User: What is the target, and where does the binder sit on it?

Expert: It is TusB, a sulfurtransferase complex subunit from Gammaproteobacteria. The binder, an antibody Fv, covers a patch of helices, strand edges and loops. The structures and binding outcomes here are all computed, not measured.

User: Here is the target: MPALHLLANPEAARTCLLAASDGDAVLLIGDGVFARRIAGRSGIRFGVLKDDAASRGLEPMAGLEVLTYDGFVEWVANFAKTVTWR

And the starting binder: VH: EVQLQQSGAELVKPGASVKLSCKASGYTFTNSYMHWVKQRPGRGLEWIGRINPDRGITKYNLKFKSKATLTVDKPSSTAYMQLSSLTSEDSAVYYCAREPIGPSPEIDYWGQGTTLTVSS VL: QAVVTQESALTTSPGETVTLTCRSSTGAVADYYVPNWVQEKPRHLFTGLIGGTSDRFPGVPARFSGSLIGNKAALTITGAQTEDEAIYFCALRYDGLTVFGGGTKLTVL

A model of the two together, with the target as the first chain:
Amino acid sequence: MPALHLLANPEAARTCLLAASDGDAVLLIGDGVFARRIAGRSGIRFGVLKDDAASRGLEPMAGLEVLTYDGFVEWVANFAKTVTWR
Amino acid sequence: EVQLQQSGAELVKPGASVKLSCKASGYTFTNSYMHWVKQRPGRGLEWIGRINPDRGITKYNLKFKSKATLTVDKPSSTAYMQLSSLTSEDSAVYYCAREPIGPSPEIDYWGQGTTLTVSS
Amino acid sequence: QAVVTQESALTTSPGETVTLTCRSSTGAVADYYVPNWVQEKPRHLFTGLIGGTSDRFPGVPARFSGSLIGNKAALTITGAQTEDEAIYFCALRYDGLTVFGGGTKLTVL
Repeated sequence: MPALHLLANPEAARTCLLAASDGDAVLLIGDGVFARRIAGRSGIRFGVLKDDAASRGLEPMAGLEVLTYDGFVEWVANFAKTVTWR
Repeated sequence: EVQLQQSGAELVKPGASVKLSCKASGYTFTNSYMHWVKQRPGRGLEWIGRINPDRGITKYNLKFKSKATLTVDKPSSTAYMQLSSLTSEDSAVYYCAREPIGPSPEIDYWGQGTTLTVSS
Repeated sequence: QAVVTQESALTTSPGETVTLTCRSSTGAVADYYVPNWVQEKPRHLFTGLIGGTSDRFPGVPARFSGSLIGNKAALTITGAQTEDEAIYFCALRYDGLTVFGGGTKLTVL
């Protein structure tokens, strides 16, 4: 059952990746955008919330799908469960 | 083996509606998005939208949001696209194409296409 | 709204290396978009080649490779063959929306 992981705390990044299974997605939100270097694991789709990255002065990065709030809502709706990492 | 079998050619009058089908086999239908794409000669490809078959959630190109309606029938593993208020601009070849939900968000398998002709 | 631009046509010869490019009007592909390369052969035969930057689909010959070059996605055919004559479309994905380029007609003489 695919899960969406909302990573809001960059210090939880390694634990989040250990818990994620192939077919899951990880979306960086809030301060979690500072963990953007975790992208690139095979089997996991990675995204970043555009406004959270922009408000923190972060440029977009390769390997991350950039989402608006509408895209965020779509991801939440398309996964069977959502897990938040604070 | 993944296969997407589309319905046969359609000849319809302006103002009518049509429902095109795309039957999937060789994979778990609810584990992939189904995309719909329009091709007119000399005009390349236009993305119409996609549907998540498991939840029925759609995303549309704004150009097609009032023209196309995407649905699925899970028991038959069939995706549908209804086109309404047809005009000659809707004459095209229409493709379904799948995108596995998972590691790489990419369209991998395509149907053979359905030719729609809108003629008075 | 993004416009995706590809070369209209390219000509190459058997054995040569050719690179097709794909760019977006709204920014660098590496920063905003997930690319997807698709081949159209005669009689409307569409085959996915590359997903994301460089992931070849199963059964796609090794001579096809994907990469990022500057602000663009690139499809490189190393050692082009006559059967590679086709139209190549790039699709770029942003926020769940997909935009196709106009396609590149590759001629192999």

Numbering is sequential along the heavy chain (HC) and light chain (LC). How would a version with HC p.Pro103Gly compare?

Expert: Its predicted affinity is much higher, making it the best design so far. In CDR-H3, Pro103 rests against target Gly43, whereas glycine forms backbone hydrogen bonds with target Gly23, Asp24 and Arg45. The backbones of HC Pro100 and Ile101 also engage Arg45. Replacing proline frees a backbone NH and adds flexibility, which probably lets the loop pair with the target.

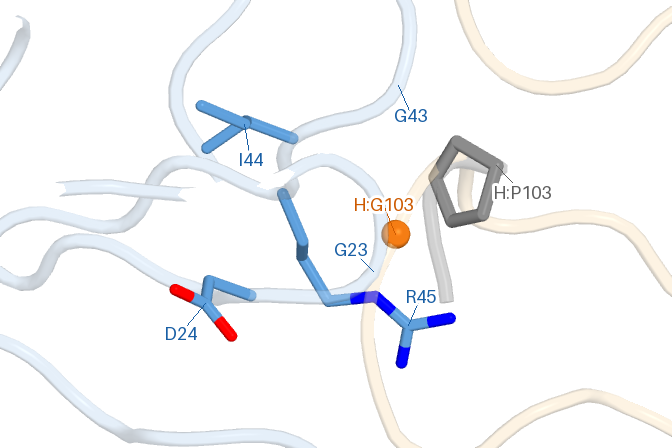
HC p.Pro103Gly near target Gly23, Asp24 and Arg45, with the old side chain gray, the new one orange and target residues blue. Here and below, any dashes link polar atoms that lie close in one sampled model; some don't hold up in repeat predictions, and the text doesn't count them.

User: Should I worry about LC p.Val34Thr?

Expert: No, it should improve binding, and it is carried forward. Both residues at this CDR-L1 position pack against target Glu65. Threonine has a similar shape but adds a hydroxyl, which may suit a charged neighbor better.

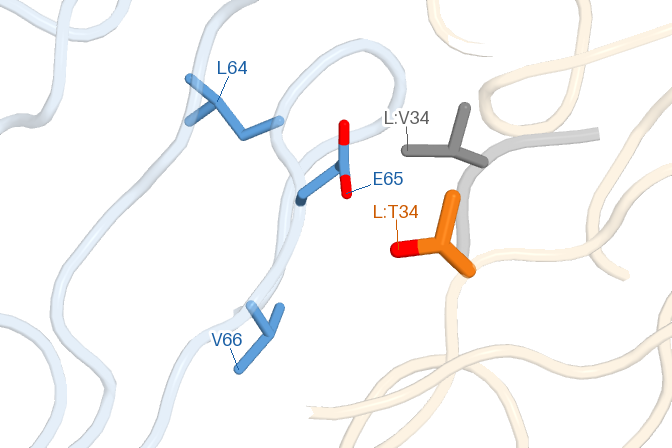
LC p.Val34Thr beside target Glu65.

User: Is HC p.Gly103Lys a help, a hindrance or neither?

Expert: A predicted hindrance. Lysine leans on target Gly43 but loses glycine's backbone bonds to Gly23, Asp24 and Arg45. Its positive charge may be unwelcome so near Arg45.

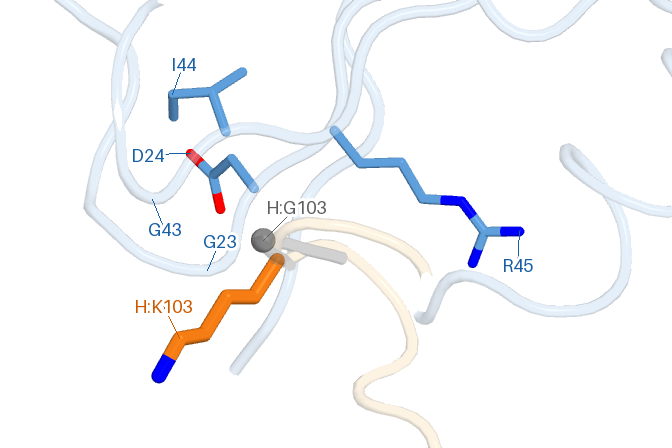
HC p.Gly103Lys near target Gly23, Gly43 and Arg45.

User: Describe how the HC p.Arg55Tyr design binds.

Expert: More weakly than the best design so far, by prediction. Arg55, in CDR-H2, hydrogen bonds to the backbone of target Ala77 and Phe79, while tyrosine only grazes that stretch. A neutral, rigid ring may suit this helix end less well than a flexible, positive side chain.

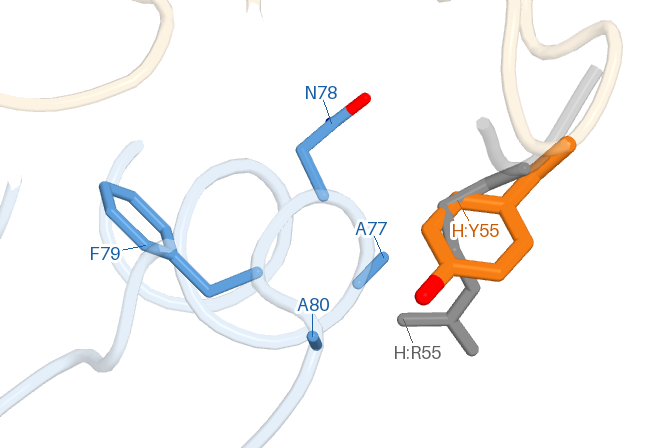
HC p.Arg55Tyr near target Ala77 and Phe79.

User: Tighter or looser with HC p.Glu106Thr and LC p.Tyr94His together?

Expert: Tighter in the model, and both are kept. HC position 106, in CDR-H3, has no stable contact before or after. In CDR-L3, Tyr94 has none at this stage, and histidine just brushes target Thr68. The contacts do not explain the gain, and neither substitution can be credited alone.

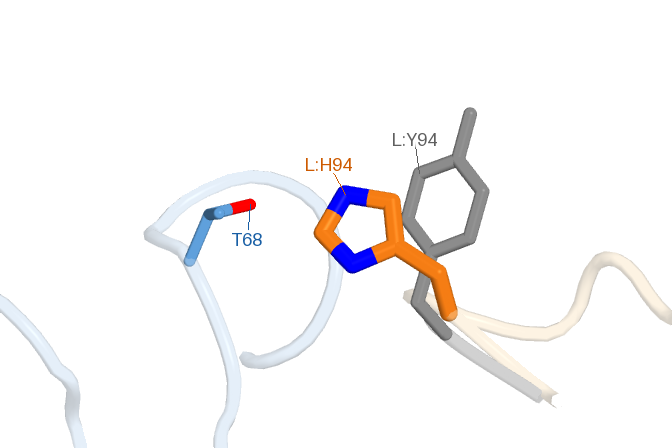
LC p.Tyr94His near target Thr68.

User: Does HC p.Arg55Lys gain or lose affinity?

Expert: Neither, as predicted, so arginine stays. Lysine gives up the hydrogen bond to the target Phe79 backbone, while LC Thr34 gains one to target Glu65. Given the tyrosine result, charge or flexibility may matter more here than that particular bond.

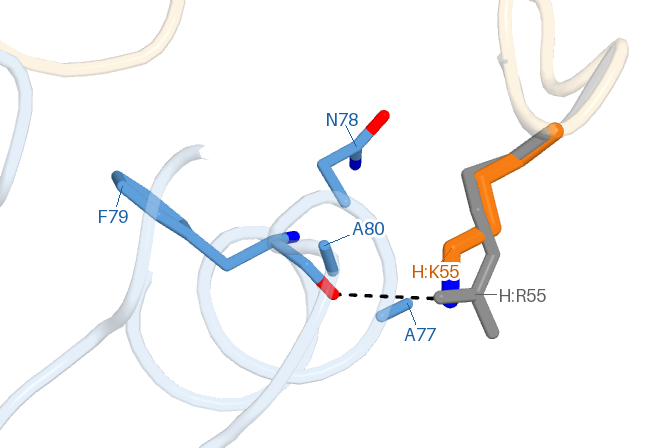
HC p.Arg55Lys near target Asn78 and Phe79.

User: How would HC p.Ile101Phe with HC p.Gly103Tyr compare?

Expert: Predicted affinity is far lower. In CDR-H3, Phe101 retains isoleucine's contacts with target Phe79 and Arg45 but loses Pro2. Tyr103 lies against target Asp22, Gly23 and Gly43, without glycine's backbone bonds. Two rings may crowd the loop, though their effects cannot be separated.

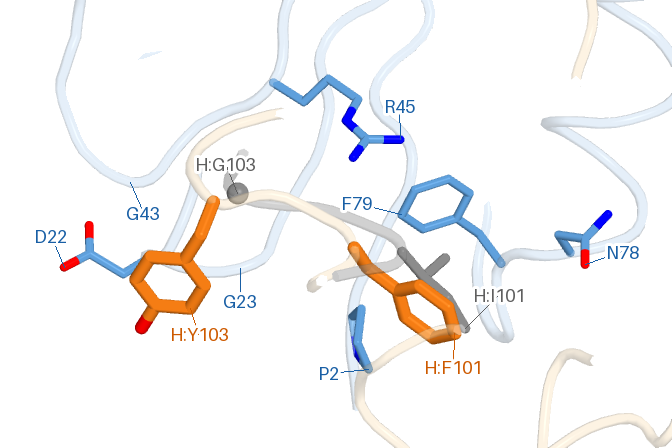
HC p.Ile101Phe and p.Gly103Tyr near target Pro2, Gly23, Gly43 and Phe79.

User: Should I worry about LC p.Tyr32Pro with LC p.Asp95His?

Expert: Yes, predicted binding is much worse, and the binder cannot be placed reliably, so its new contacts are unknown. Tyr32, in CDR-L1, only skims target Lys50 and Val66, but Asp95, in CDR-L3, hydrogen bonds to target Thr68 and Gly71. Losing that carboxylate could be responsible, as could proline distorting its loop.

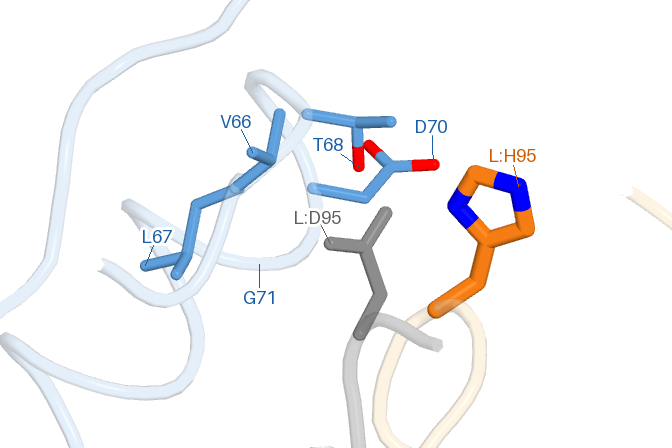
LC p.Asp95His near target Thr68 and Gly71.

User: What is your verdict on LC p.Thr98Trp?

Expert: A large hindrance in the prediction. Neither residue at this CDR-L3 position makes a lasting target contact, yet LC Asp31, Thr34 and Thr53 lose theirs with target Lys50, Glu65 and Ala62, respectively. The bulky ring may shift the light chain's loops indirectly.

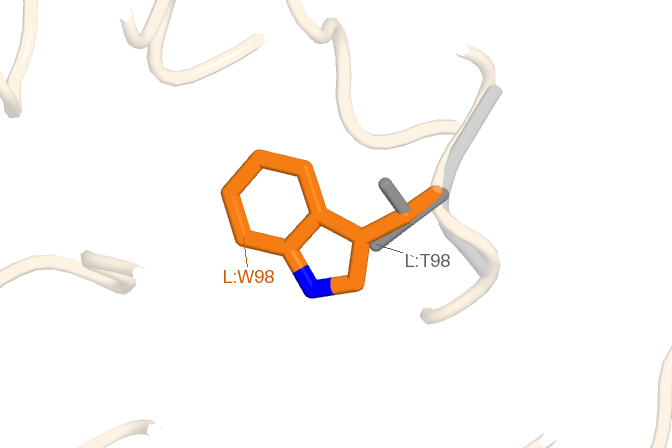
LC p.Thr98Trp, with the old binder laid onto the new pose and no target residue close enough to draw.

User: How does the HC p.Asn31Phe design bind?

Expert: It is expected to bind about as well as the best design so far, and is not adopted. Asn31, in CDR-H1, packs against target Pro2, and phenylalanine reaches Met1 too. Extra contact with a potentially mobile chain end may be worth little.

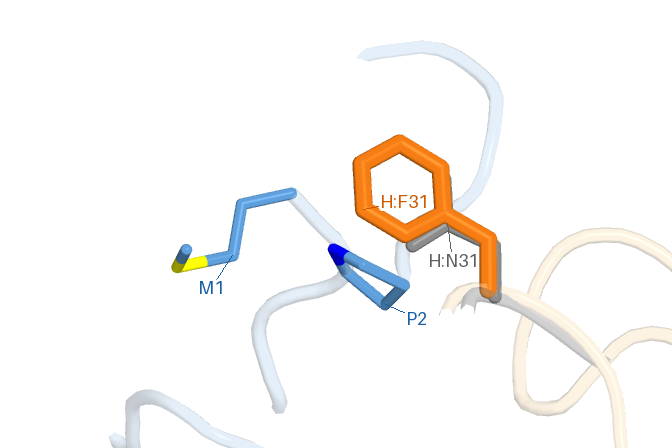
HC p.Asn31Phe beside target Met1 and Pro2.

User: Tighter or looser with HC p.Asp54Lys and HC p.Ile57Tyr?

Expert: Much looser, as modelled. In CDR-H2, Asp54 hardly reaches target Ala80, while lysine bonds to the Asn78 backbone. Ile57 sits on target Ala77 and Asn78, and tyrosine on Glu74 and Ala77. Meanwhile, HC Asn52 and Arg55 lose their bonds to the target backbone, suggesting that the pair disturbs the loop's fit.

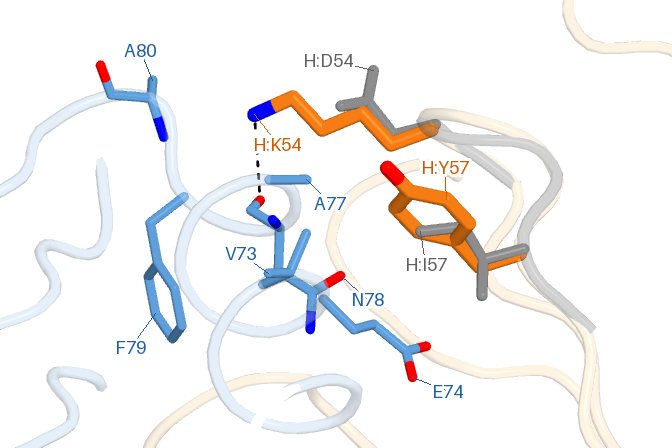
HC p.Asp54Lys and p.Ile57Tyr near target Glu74, Ala77 and Asn78, with the old binder laid onto the new pose.

User: Does HC p.Gly102Ala with LC p.Asp31Leu gain or lose affinity?

Expert: It loses a great deal of predicted affinity. Gly102, in CDR-H3, lightly touches its surroundings, whereas alanine presses on target Gly23. In CDR-L1, Leu31 trades aspartate's backbone bond to target Lys50 for packing on Pro60. The salt bridge from HC Lys59 to target Glu74 also disappears. Either substitution could be responsible.

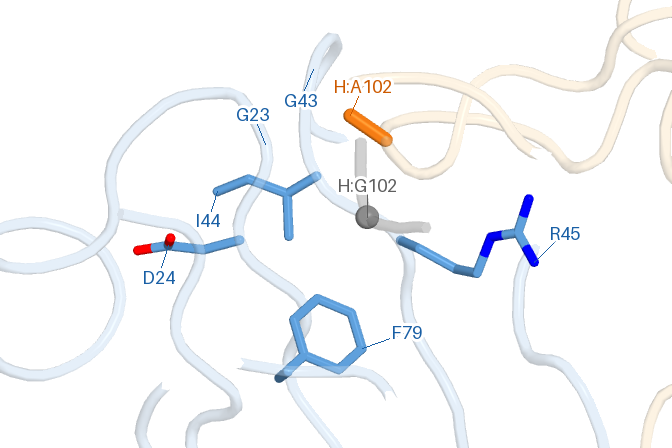
HC p.Gly102Ala near target Gly23, Asp24 and Arg45.

User: How would HC p.Gly103Glu with HC p.Ser104Lys compare?

Expert: Computed affinity is lower. Glu103 keeps the backbone bond to target Arg45 but loses those to Gly23, Asp24 and Ile44. Next along CDR-H3, Ser104 grazes Arg45, and lysine makes no persistent contact. The reduced backbone pairing may explain the drop, but either new charge could contribute.

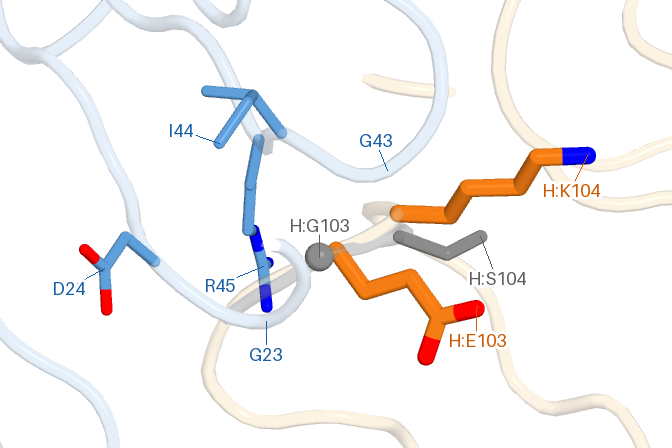
HC p.Gly103Glu and p.Ser104Lys near target Asp24, Ile44 and Arg45.

User: Is HC p.Gly102Ser cause for worry?

Expert: Yes, binding is predicted to worsen sharply. Like alanine, serine presses on target Gly23, and HC Gly103 loses its backbone bond to target Asp24. With only one substitution involved, this suggests that position 102 needs glycine's small size or backbone freedom.

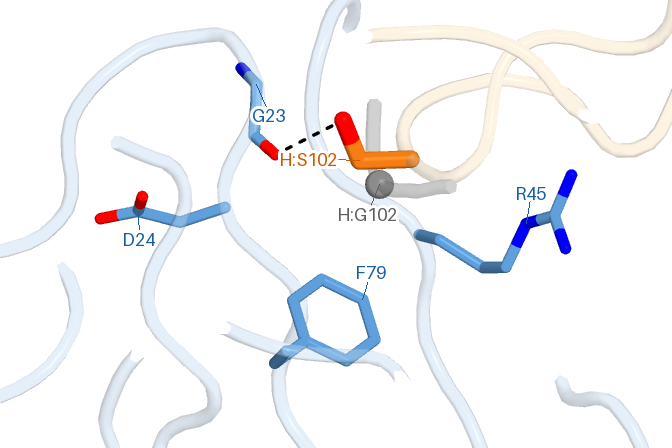
HC p.Gly102Ser near target Gly23 and Asp24.

User: Do HC p.Ile57Leu and HC p.Ile101Ser together help or hinder?

Expert: They hinder predicted binding severely. Leu57 packs on target Ala77 and Asn78 just as isoleucine does. Ser101 touches target Met1 and Phe79 and bonds to the Gly23 backbone, but loses the Pro2 packing and the backbone bond to Arg45. A small polar residue may fill this nonpolar spot poorly.

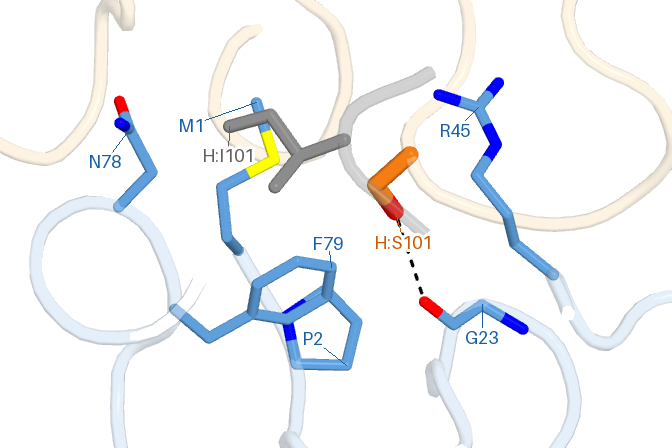
HC p.Ile101Ser near target Pro2, Gly23 and Phe79.

User: Describe binding with HC p.Gly103Gln.

Expert: It roughly matches the best design so far in the prediction, so glycine stays. Glutamine preserves the backbone bonds to target Gly23, Asp24, Ile44 and Arg45, and packs on Gly23 and Gly43. A side chain therefore seems acceptable here if the backbone pairing survives.

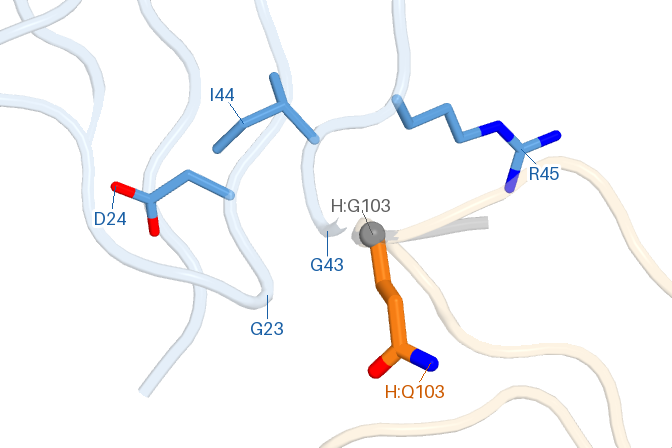
HC p.Gly103Gln near target Gly23, Asp24, Ile44 and Arg45.

User: Tighter or looser with HC p.Ile57Leu alone?

Expert: Neither in the model, and isoleucine is retained. These similarly sized nonpolar residues both rest on target Ala77 and Asn78. That points to Ser101 as the likely cause of the earlier pair's loss.

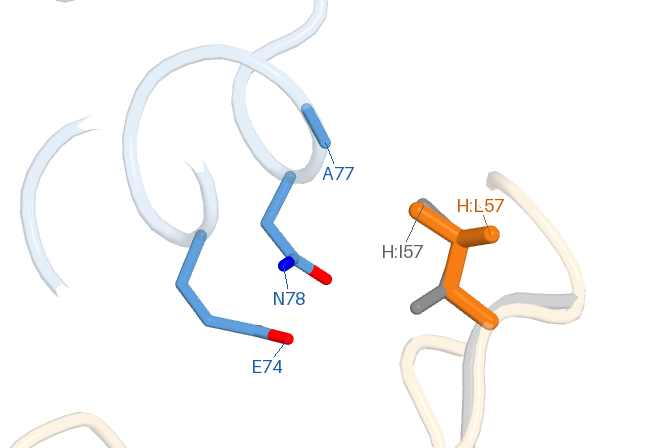
HC p.Ile57Leu beside target Ala77 and Asn78.

User: Which design is best overall?

Expert: The one with HC p.Pro103Gly, HC p.Glu106Thr, LC p.Val34Thr and LC p.Tyr94His. It is predicted to bind far better than the starting binder, with a confidently modelled interface.

Its sequence is: VH: EVQLQQSGAELVKPGASVKLSCKASGYTFTNSYMHWVKQRPGRGLEWIGRINPDRGITKYNLKFKSKATLTVDKPSSTAYMQLSSLTSEDSAVYYCAREPIGGSPTIDYWGQGTTLTVSS VL: QAVVTQESALTTSPGETVTLTCRSSTGAVADYYTPNWVQEKPRHLFTGLIGGTSDRFPGVPARFSGSLIGNKAALTITGAQTEDEAIYFCALRHDGLTVFGGGTKLTVL

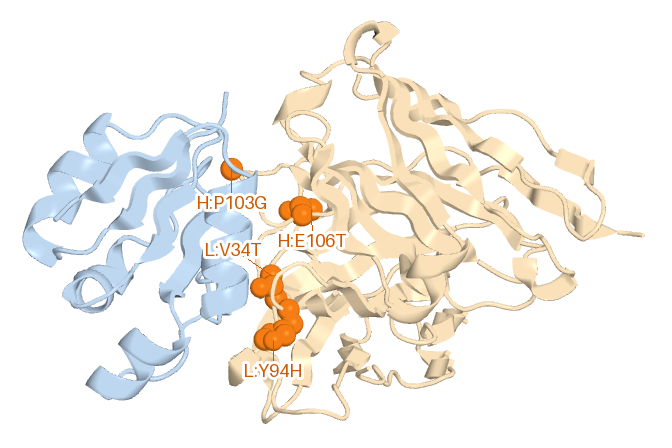
The whole final complex, with the target pale blue, the binder pale orange and side chains that differ from the start as orange spheres.

User: What does this target want from a binder?

Expert: The predictions favor a CDR-H3 whose backbone pairs with target Gly23, Asp24, Ile44 and Arg45. That means glycine at HC 102, glycine or glutamine at HC 103, and isoleucine at HC 101 against target Pro2 and Phe79. Near target Ala77 to Phe79, they favor arginine or lysine at HC 55 and isoleucine or leucine at HC 57, while threonine at LC 34 suits target Glu65.

The best model also has salt bridges from HC Arg50 and Lys59 to target Glu74, HC Glu99 to target Arg45, and LC Arg93 to target Glu65. LC Asp95 hydrogen bonds to target Thr68 and Gly71. None of these residues is varied alone, so their importance is inferred.

The predictions argue against proline or lysine at HC 103, even a small side chain at HC 102, tyrosine at HC 55, tryptophan at LC 98, and probably serine at HC 101.